# Fitting a minibinder to a DUF982 protein

How can a binder cover exposed nonpolar side chains while also accommodating the charges around them? This largely helical site on a DUF982 domain-containing protein from Bosea poses that problem, with phenylalanine and isoleucine lying among lysines and acidic residues.

Target sequence: MNTEHFERPVVILVGLGHPAAISSVMEAYMFLVDWPPSKRDPAHHFAIKACLAAMRGDVEAETVRGIFVTLAEKYDILAPDAVAFTAPYKEGPQGRA

Starting binder, 66 residues: SNKEDLIEIQAEAAEFFIPMIDKLEDKLNALADEEDDDDKVEELVEKIIDNLADKFIEFLKKLRKQ

Backbone model:
């Protein structure tokens, strides 16, 4: 199944700063619904709507990827580009952020 | 334009929309602080934001079908 998968994963920092790769609309959606209710804002709500729309086939998966990246930047959880290239393979010494 | 160009345009439009709805929420909440009826204004702000999000998703959907 190719239309739900991102061409490149979005690497975010979870927990104590561990990188995690989000590779699909479904994975992005599951991350968003697990978001703390007290921190849900209009951008979070929009991102959920976009994920659901993509699951219906109304929006492309790559569009959701862009929305999710923008949201991750807003929340300051987007991994630096160098770390993004090493996840999920592991944090490597190359391309330290 | 091909499918890849449309996907890029949709992504750029969505990336623009997110900061715009944040700024709109801030302005609406600032106006709400002047009104004194917090419960009603909060509900209205939420409805406006939610309606804009729905319309934006429909816009993206229409772009895809061209």
């Amino acid at each position: 199944m190719n239309t739900e998968h991102f061409e490149r994963p979005v690497v975010i920092l979870v927990g104590l700063g561990h990188p995690a790769a989000i590779s699909s609309v479904m994975e992005a959606y599951m991350f968003l619904v697990d978001w703390p209710p007290s921190k849900r804002d209009p951008a979070h709500h929009f991102a959920i709507k976009a994920c659901l729309a993509a699951m219906r086939g109304d929006v492309e998966a790559e569009t959701v990827r862009g929305i999710f990246v923008t949201l991750a930047e807003k929340y300051d959880i987007l991994a630096p580009d160098a770390v993004a290239f090493t996840a999920p393979y592991k944090e490597g010494p190359q391309g330290r952020a | 334009s091909n499918k890849e160009d449309l996907i890029e345009i949709q992504a750029e439009a969505a990336e623009f929309f997110i900061p715009m709805i944040d700024k709109l929420e801030d302005k609406l909440n600032a106006l709400a602080d002047e009104e004194d009826d917090d419960d009603k204004v909060e509900e209205l702000v939420e409805k406006i934001i939610d309606n804009l999000a729905d319309k934006f998703i429909e816009f993206l959907k229409k772009l895809r079908k061209q």

All structures and binding outcomes here are computed, not measured. Each variant is made from, and compared with, the best design so far, and every mutation is in the binder.

## 1. E25A+D50E

Binder E25, in helix 1, rests on target P42, while binder D50, in helix 2, hydrogen-bonds to target H45 and forms a salt bridge with target K49. What if the first shrinks and the second lengthens?

Prediction: Binding is expected to be about unchanged, so the starting design stays. Binder E50 loses the hydrogen bond, but the salt bridge and proline contact survive, which may suffice.

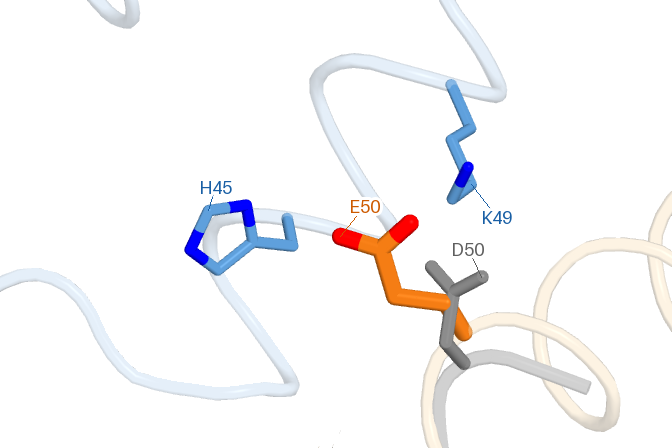
D50E beside target H45 and K49, with the old side chain gray, the new one orange and target residues blue. Each close-up shows one of several predicted models, with close polar atoms joined by dashes; the text follows the consensus of the predictions, so the two can differ.

## 2. E15S+D50W

Binder E15 touches target G66. Can it become serine while tryptophan replaces the aspartate paired with target K49?

Prediction: The pair is predicted to weaken binding. No reliable pose emerges; losing the salt bridge is one possible cause.

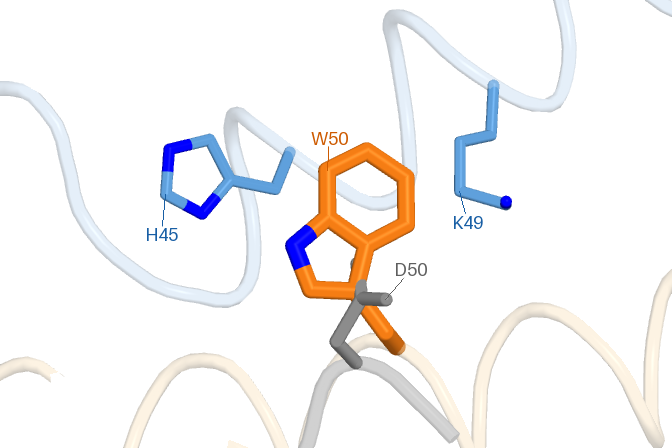
D50W with target H45 and K49.

## 3. F17Y+D50F

Binder F17 lies against target F46. What if it gains a hydroxyl while phenylalanine replaces the acid facing target K49?

Prediction: The predicted effect is negative, and the binder's placement is uncertain. Both aromatic replacements at binder position 50 accompany losses, though neither comes alone.

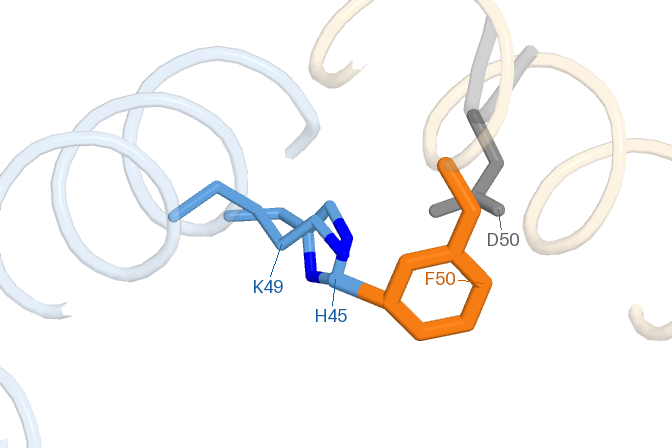
D50F with target H45 and K49.

## 4. A53T+I57L+R64K

In helix 2, A53 touches target K49, and I57 meets target F46, K49 and A50. Binder R64 bonds to the backbone of target G57 and pairs with target E60. What do three modest substitutions do?

Prediction: They are predicted to strengthen binding greatly, and all are carried forward. The binder shifts, its T53 hydrogen-bonding to target H45, its L57 touching target K49 and its K64 touching target E60. The new bond may help, but the credit cannot be divided.

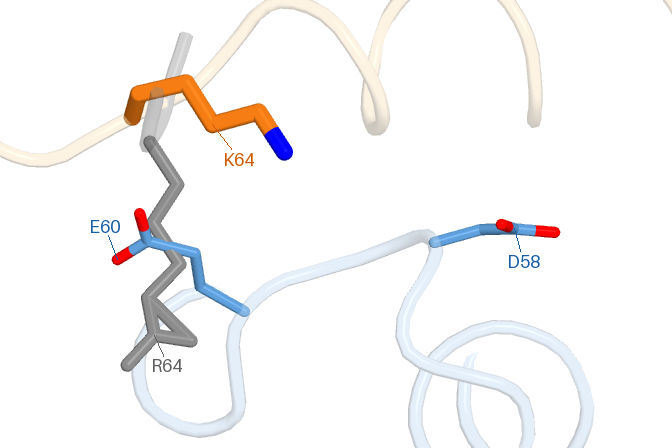
R64K near target D58 and E60, with the old binder laid onto the new pose.

## 5. L24M+K61Y

Binder L24 now touches target P42 and F46, and binder K61 touches target D58. How do methionine and tyrosine compare?

Prediction: The predicted effect is strongly negative. Binder Y61 still reaches target D58, but M24 disengages as the pose shifts. Lost nonpolar packing or the missing positive charge could be responsible.

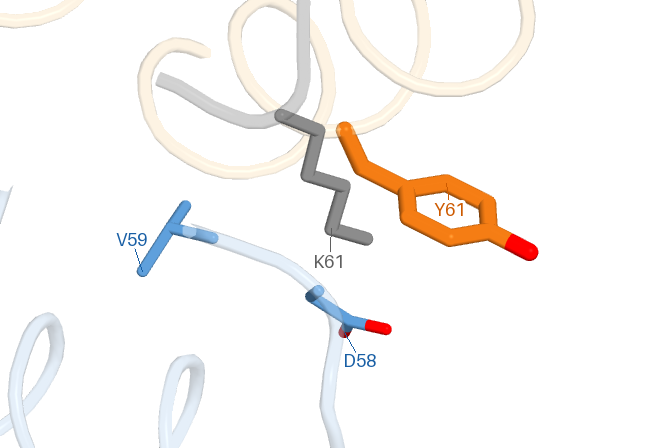
K61Y with target D58 and V59.

## 6. F17Y+L24Y

Binder F17 now nestles among target A43, F46, I67, T70 and L71, while binder L24 covers target P42 and F46. Does tyrosine suit these places?

Prediction: This variant is predicted to weaken binding. In a shifted pose, binder Y17 retains only target F46, and binder Y24 has no lasting contact. A hydroxyl may be costly to bury in this mostly nonpolar patch.

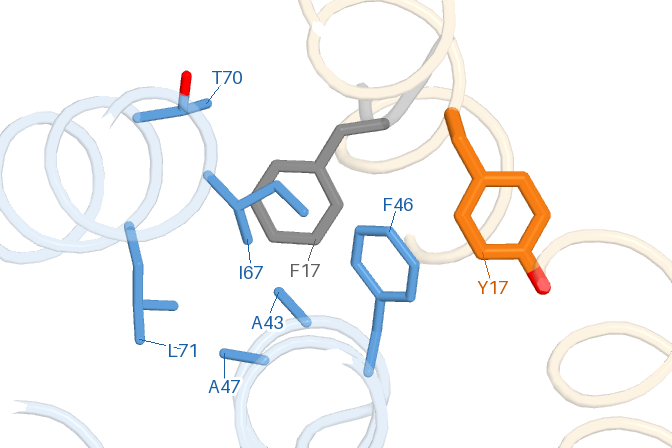
F17Y with target A43, F46, A47, I67, T70 and L71.

## 7. E25S+T53P

Binder E25 touches target P42, and binder T53 bonds to target H45. What follows from serine and proline here?

Prediction: Binding is predicted to weaken sharply, with no dependable pose. Proline lacks threonine's hydroxyl and may also distort helix 2.

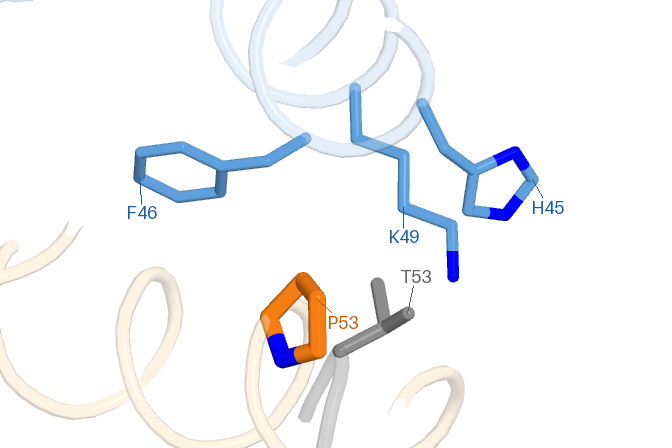
T53P with target H45, F46 and K49.

## 8. Q10R+K65R

Binder Q10 hydrogen-bonds to target E62 and R65, and binder K65 makes a backbone hydrogen bond with target E60. What if both become arginine?

Prediction: A large negative effect is predicted. The pose is unresolved, so contacts cannot explain it, though repulsion from target R65 is conceivable.

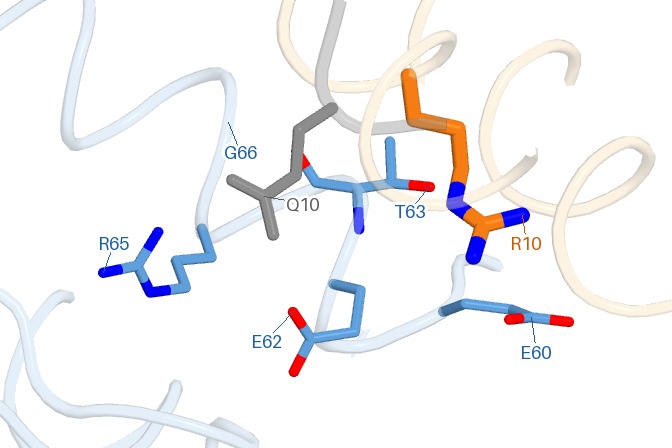
Q10R laid onto the earlier design's pose, near target E60, E62, T63, R65 and G66.

## 9. E25D+L63A

Binder E25 leans on target P42, while binder L63 only grazes target E60 and T63. What does shortening both do?

Prediction: It is predicted to weaken binding. The binder docks differently, with its D25 forming a salt bridge to target R40 and its A63 out of steady contact. The added ion pair apparently does not pay for the rearrangement.

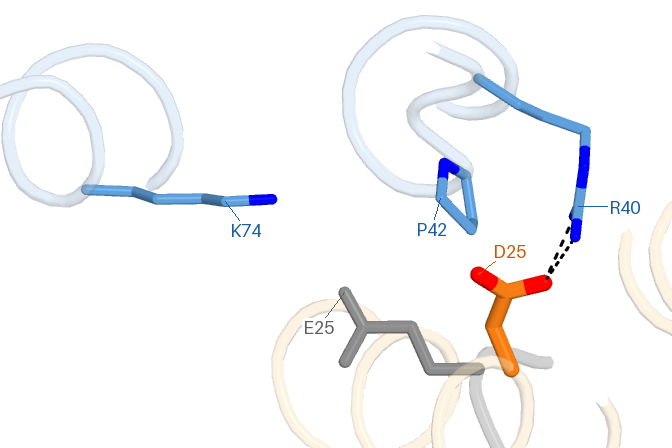
E25D with target R40, P42 and K74.

## 10. A14S+D50E

Binder A14 brushes target T70, and binder D50 currently has no stable partner. Do an added hydroxyl and a longer acid matter?

Prediction: The predicted effect is positive, making this the best design so far. Binder S14 hydrogen-bonds to target T70 while binder E50 stays unengaged. That points toward serine, although packing also changes elsewhere.

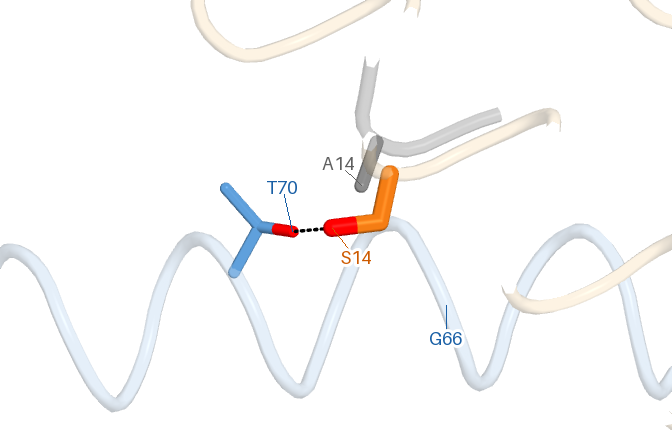
A14S with target G66 and T70.

## 11. F17Y+K64R

Binder F17 contacts target A43, F46, I67 and T70, while binder K64 skims target D58 and E60. How does tyrosine fare with the original arginine restored?

Prediction: Binding is predicted to weaken greatly. Binder R64 regains its bond to the backbone of target G57, but the pose shifts and binder Y17 again keeps only target F46. The hydroxyl is a recurring suspect.

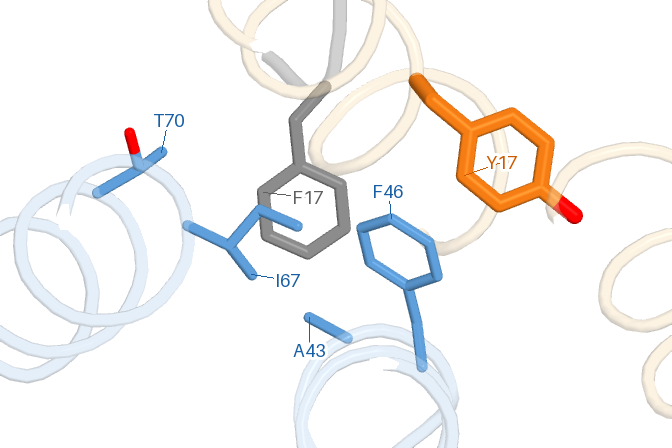
F17Y with target A43, F46, I67 and T70.

## 12. K23R+T53I

Binder K23 makes no consistent target contact, whereas binder T53 bonds to target H45. What happens with arginine and isoleucine?

Prediction: The computed effect is strongly negative. Binder R23 stays free, and I53 meets target H45, F46 and K49 in a shifted pose. Extra packing seems a poor exchange for the hydrogen bond.

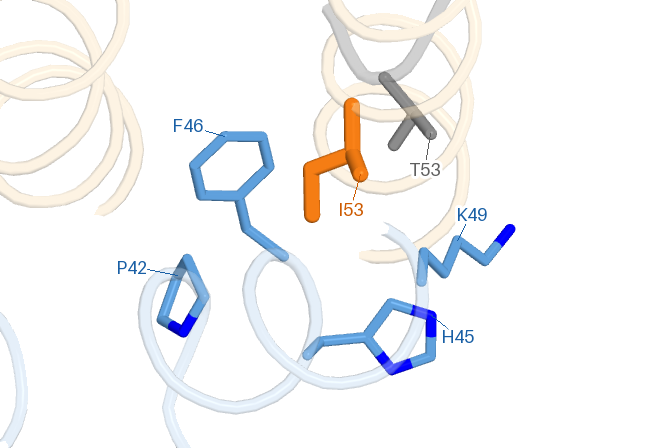
T53I with target P42, H45, F46 and K49.

## 13. Q10K+S14T

Binder Q10 and S14 hydrogen-bond to target R65 and T70, respectively. What if one gains a charge and the other a methyl group?

Prediction: Much weaker binding is predicted, without a trustworthy pose. Lysine might repel target R65, or threonine might crowd the interface.

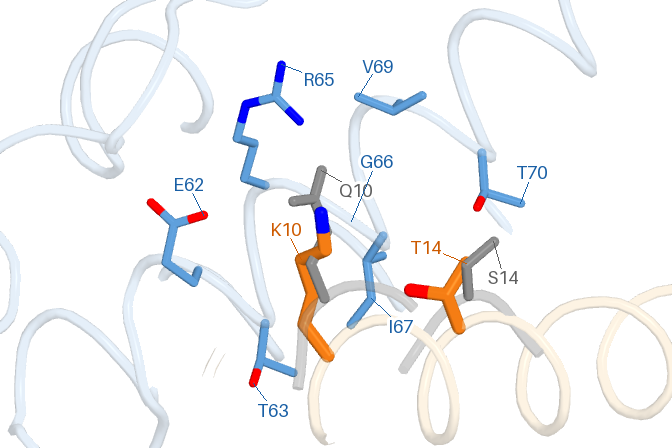
Q10K+S14T with target E62, T63, R65, G66, I67, V69 and T70.

## 14. F17L+E25L

Binder F17 occupies the patch around target F46. Binder E25 now pairs with target K74 but lies near the like-charged target D41. Can leucine serve at both positions?

Prediction: The pair is predicted to weaken binding severely, and no clear placement results. Losing the ring and the salt bridge may outweigh any relief from repulsion.

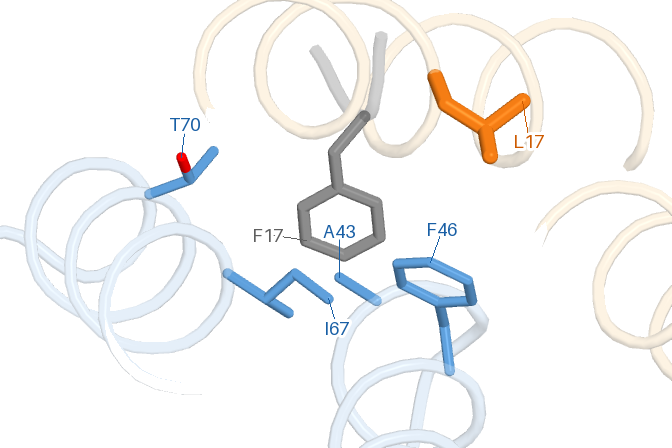
F17L with target A43, F46, I67 and T70.

## 15. Q10Y+L60T

Binder Q10 lies against target E62, R65 and G66, and binder L60 against target V59, T63 and I67. What if the first grows and the second becomes smaller and polar?

Prediction: The predicted effect is large and negative. With the pose uncertain, crowding by tyrosine and lost leucine packing remain guesses.

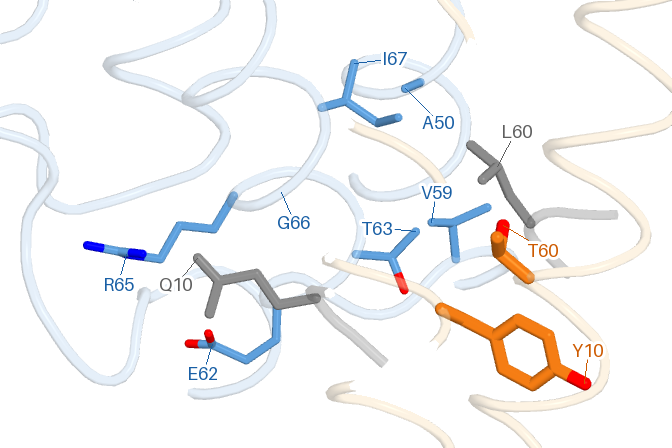
Q10Y+L60T laid onto the earlier design's pose, near target V59, E62, T63, R65, G66 and I67.

## 16. Q10A+I21L

Binder Q10 bonds to target R65, and binder I21 touches target A43 and F46. What comes of trimming one and moving the other's branch point?

Prediction: Binding is predicted to weaken. The binder shifts, bringing its A10 to target T63 and its L21 to target P42. Either the lost bond or the altered packing could matter.

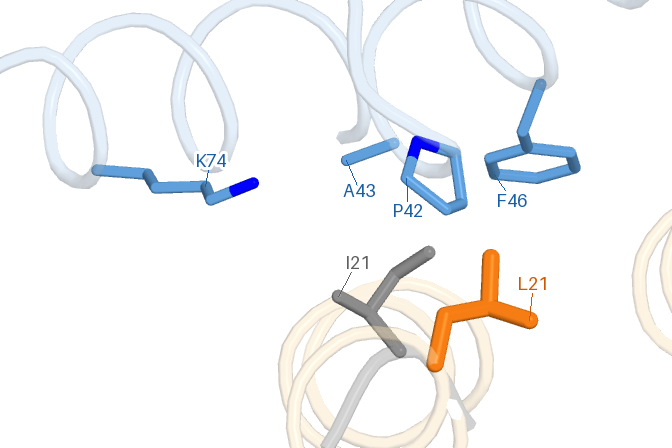
I21L with target P42, A43, F46 and K74.

## 17. L52F+T53V

Binder L52 touches target F46, and binder T53 bonds to target H45. How does a new ring fare beside valine, which resembles threonine in shape?

Prediction: A strongly negative effect is predicted. Both new residues contact target F46, but the bond to target H45 disappears. This again suggests that the hydroxyl matters in this pose, though the ring may contribute.

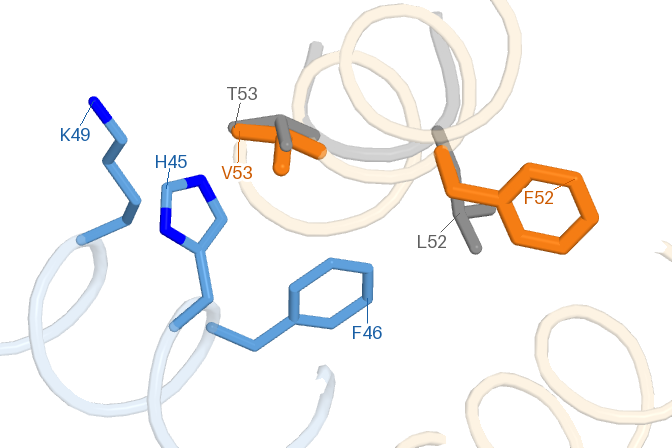
L52F+T53V with target H45, F46 and K49.

## 18. K3R+Q10G

Binder K3 has no regular partner, while binder Q10 touches target E62 and G66 and bonds to target R65. What if they become arginine and glycine?

Prediction: The pair is predicted to strengthen binding and is kept. The pose shifts, binder R3 forms a salt bridge with target E60, and binder G10 just grazes target T63. Glycine usually destabilizes helices, but here it may make room for a placement that arginine secures.

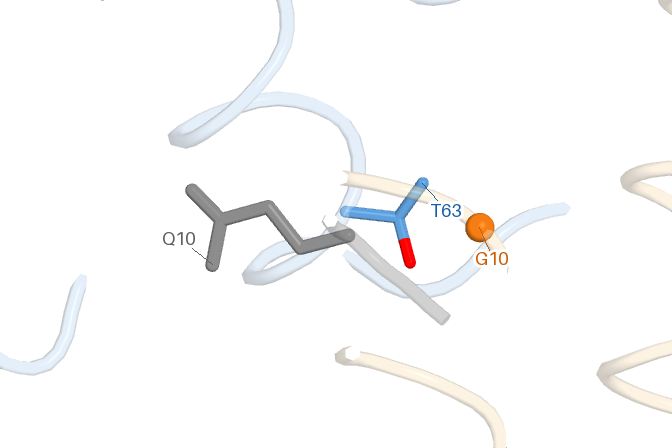
Q10G near target T63, with the old binder laid onto the new pose.

## What this target wants

The best design overall is variant 18, carrying K3R+Q10G+A14S+D50E+A53T+I57L+R64K. It is predicted to bind far more strongly than the start, with a confidently modelled interface.

Final sequence: SNREDLIEIGAEASEFFIPMIDKLEDKLNALADEEDDDDKVEELVEKIIENLTDKFLEFLKKLKKQ

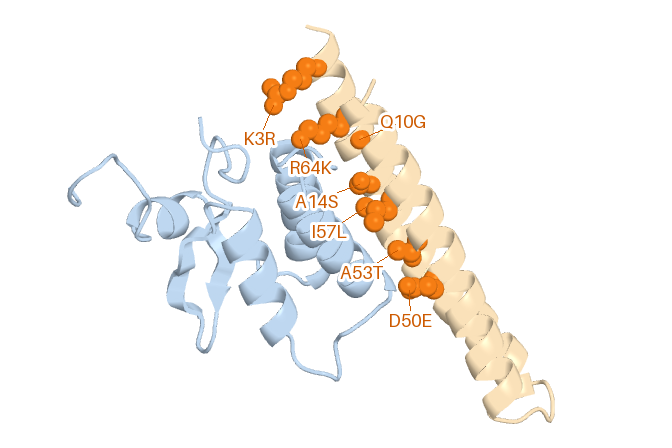
The final complex, with the target pale blue, the binder pale orange and side chains that differ from the start as orange spheres.

The predictions favor a nonpolar center, with binder F17, I18, F56 and L60 covering target F46, flanked by binder I21, I49 and L57. Around it they favor complementary charges: binder R3 with target E60, binder D22 with target K74, and binder E50 and D54 with target K49. Binder K64 adds a hydrogen bond to the backbone of target G57.

They also favor small residues at binder positions 10, 14 and 53: glycine (together with R3), serine and threonine. The roles of the two hydroxyls depend on the pose. In the final model, binder S14 is no longer among the contacts, T53 rests on target F46, and binder E50 supplies the bond to target H45.

Because mutations always come in combination, the warnings are inferences. In the binder, the predictions disfavor tyrosine or leucine at 17, aromatics at 50, proline or purely nonpolar branched residues at 53, and bulky or positive side chains at 10.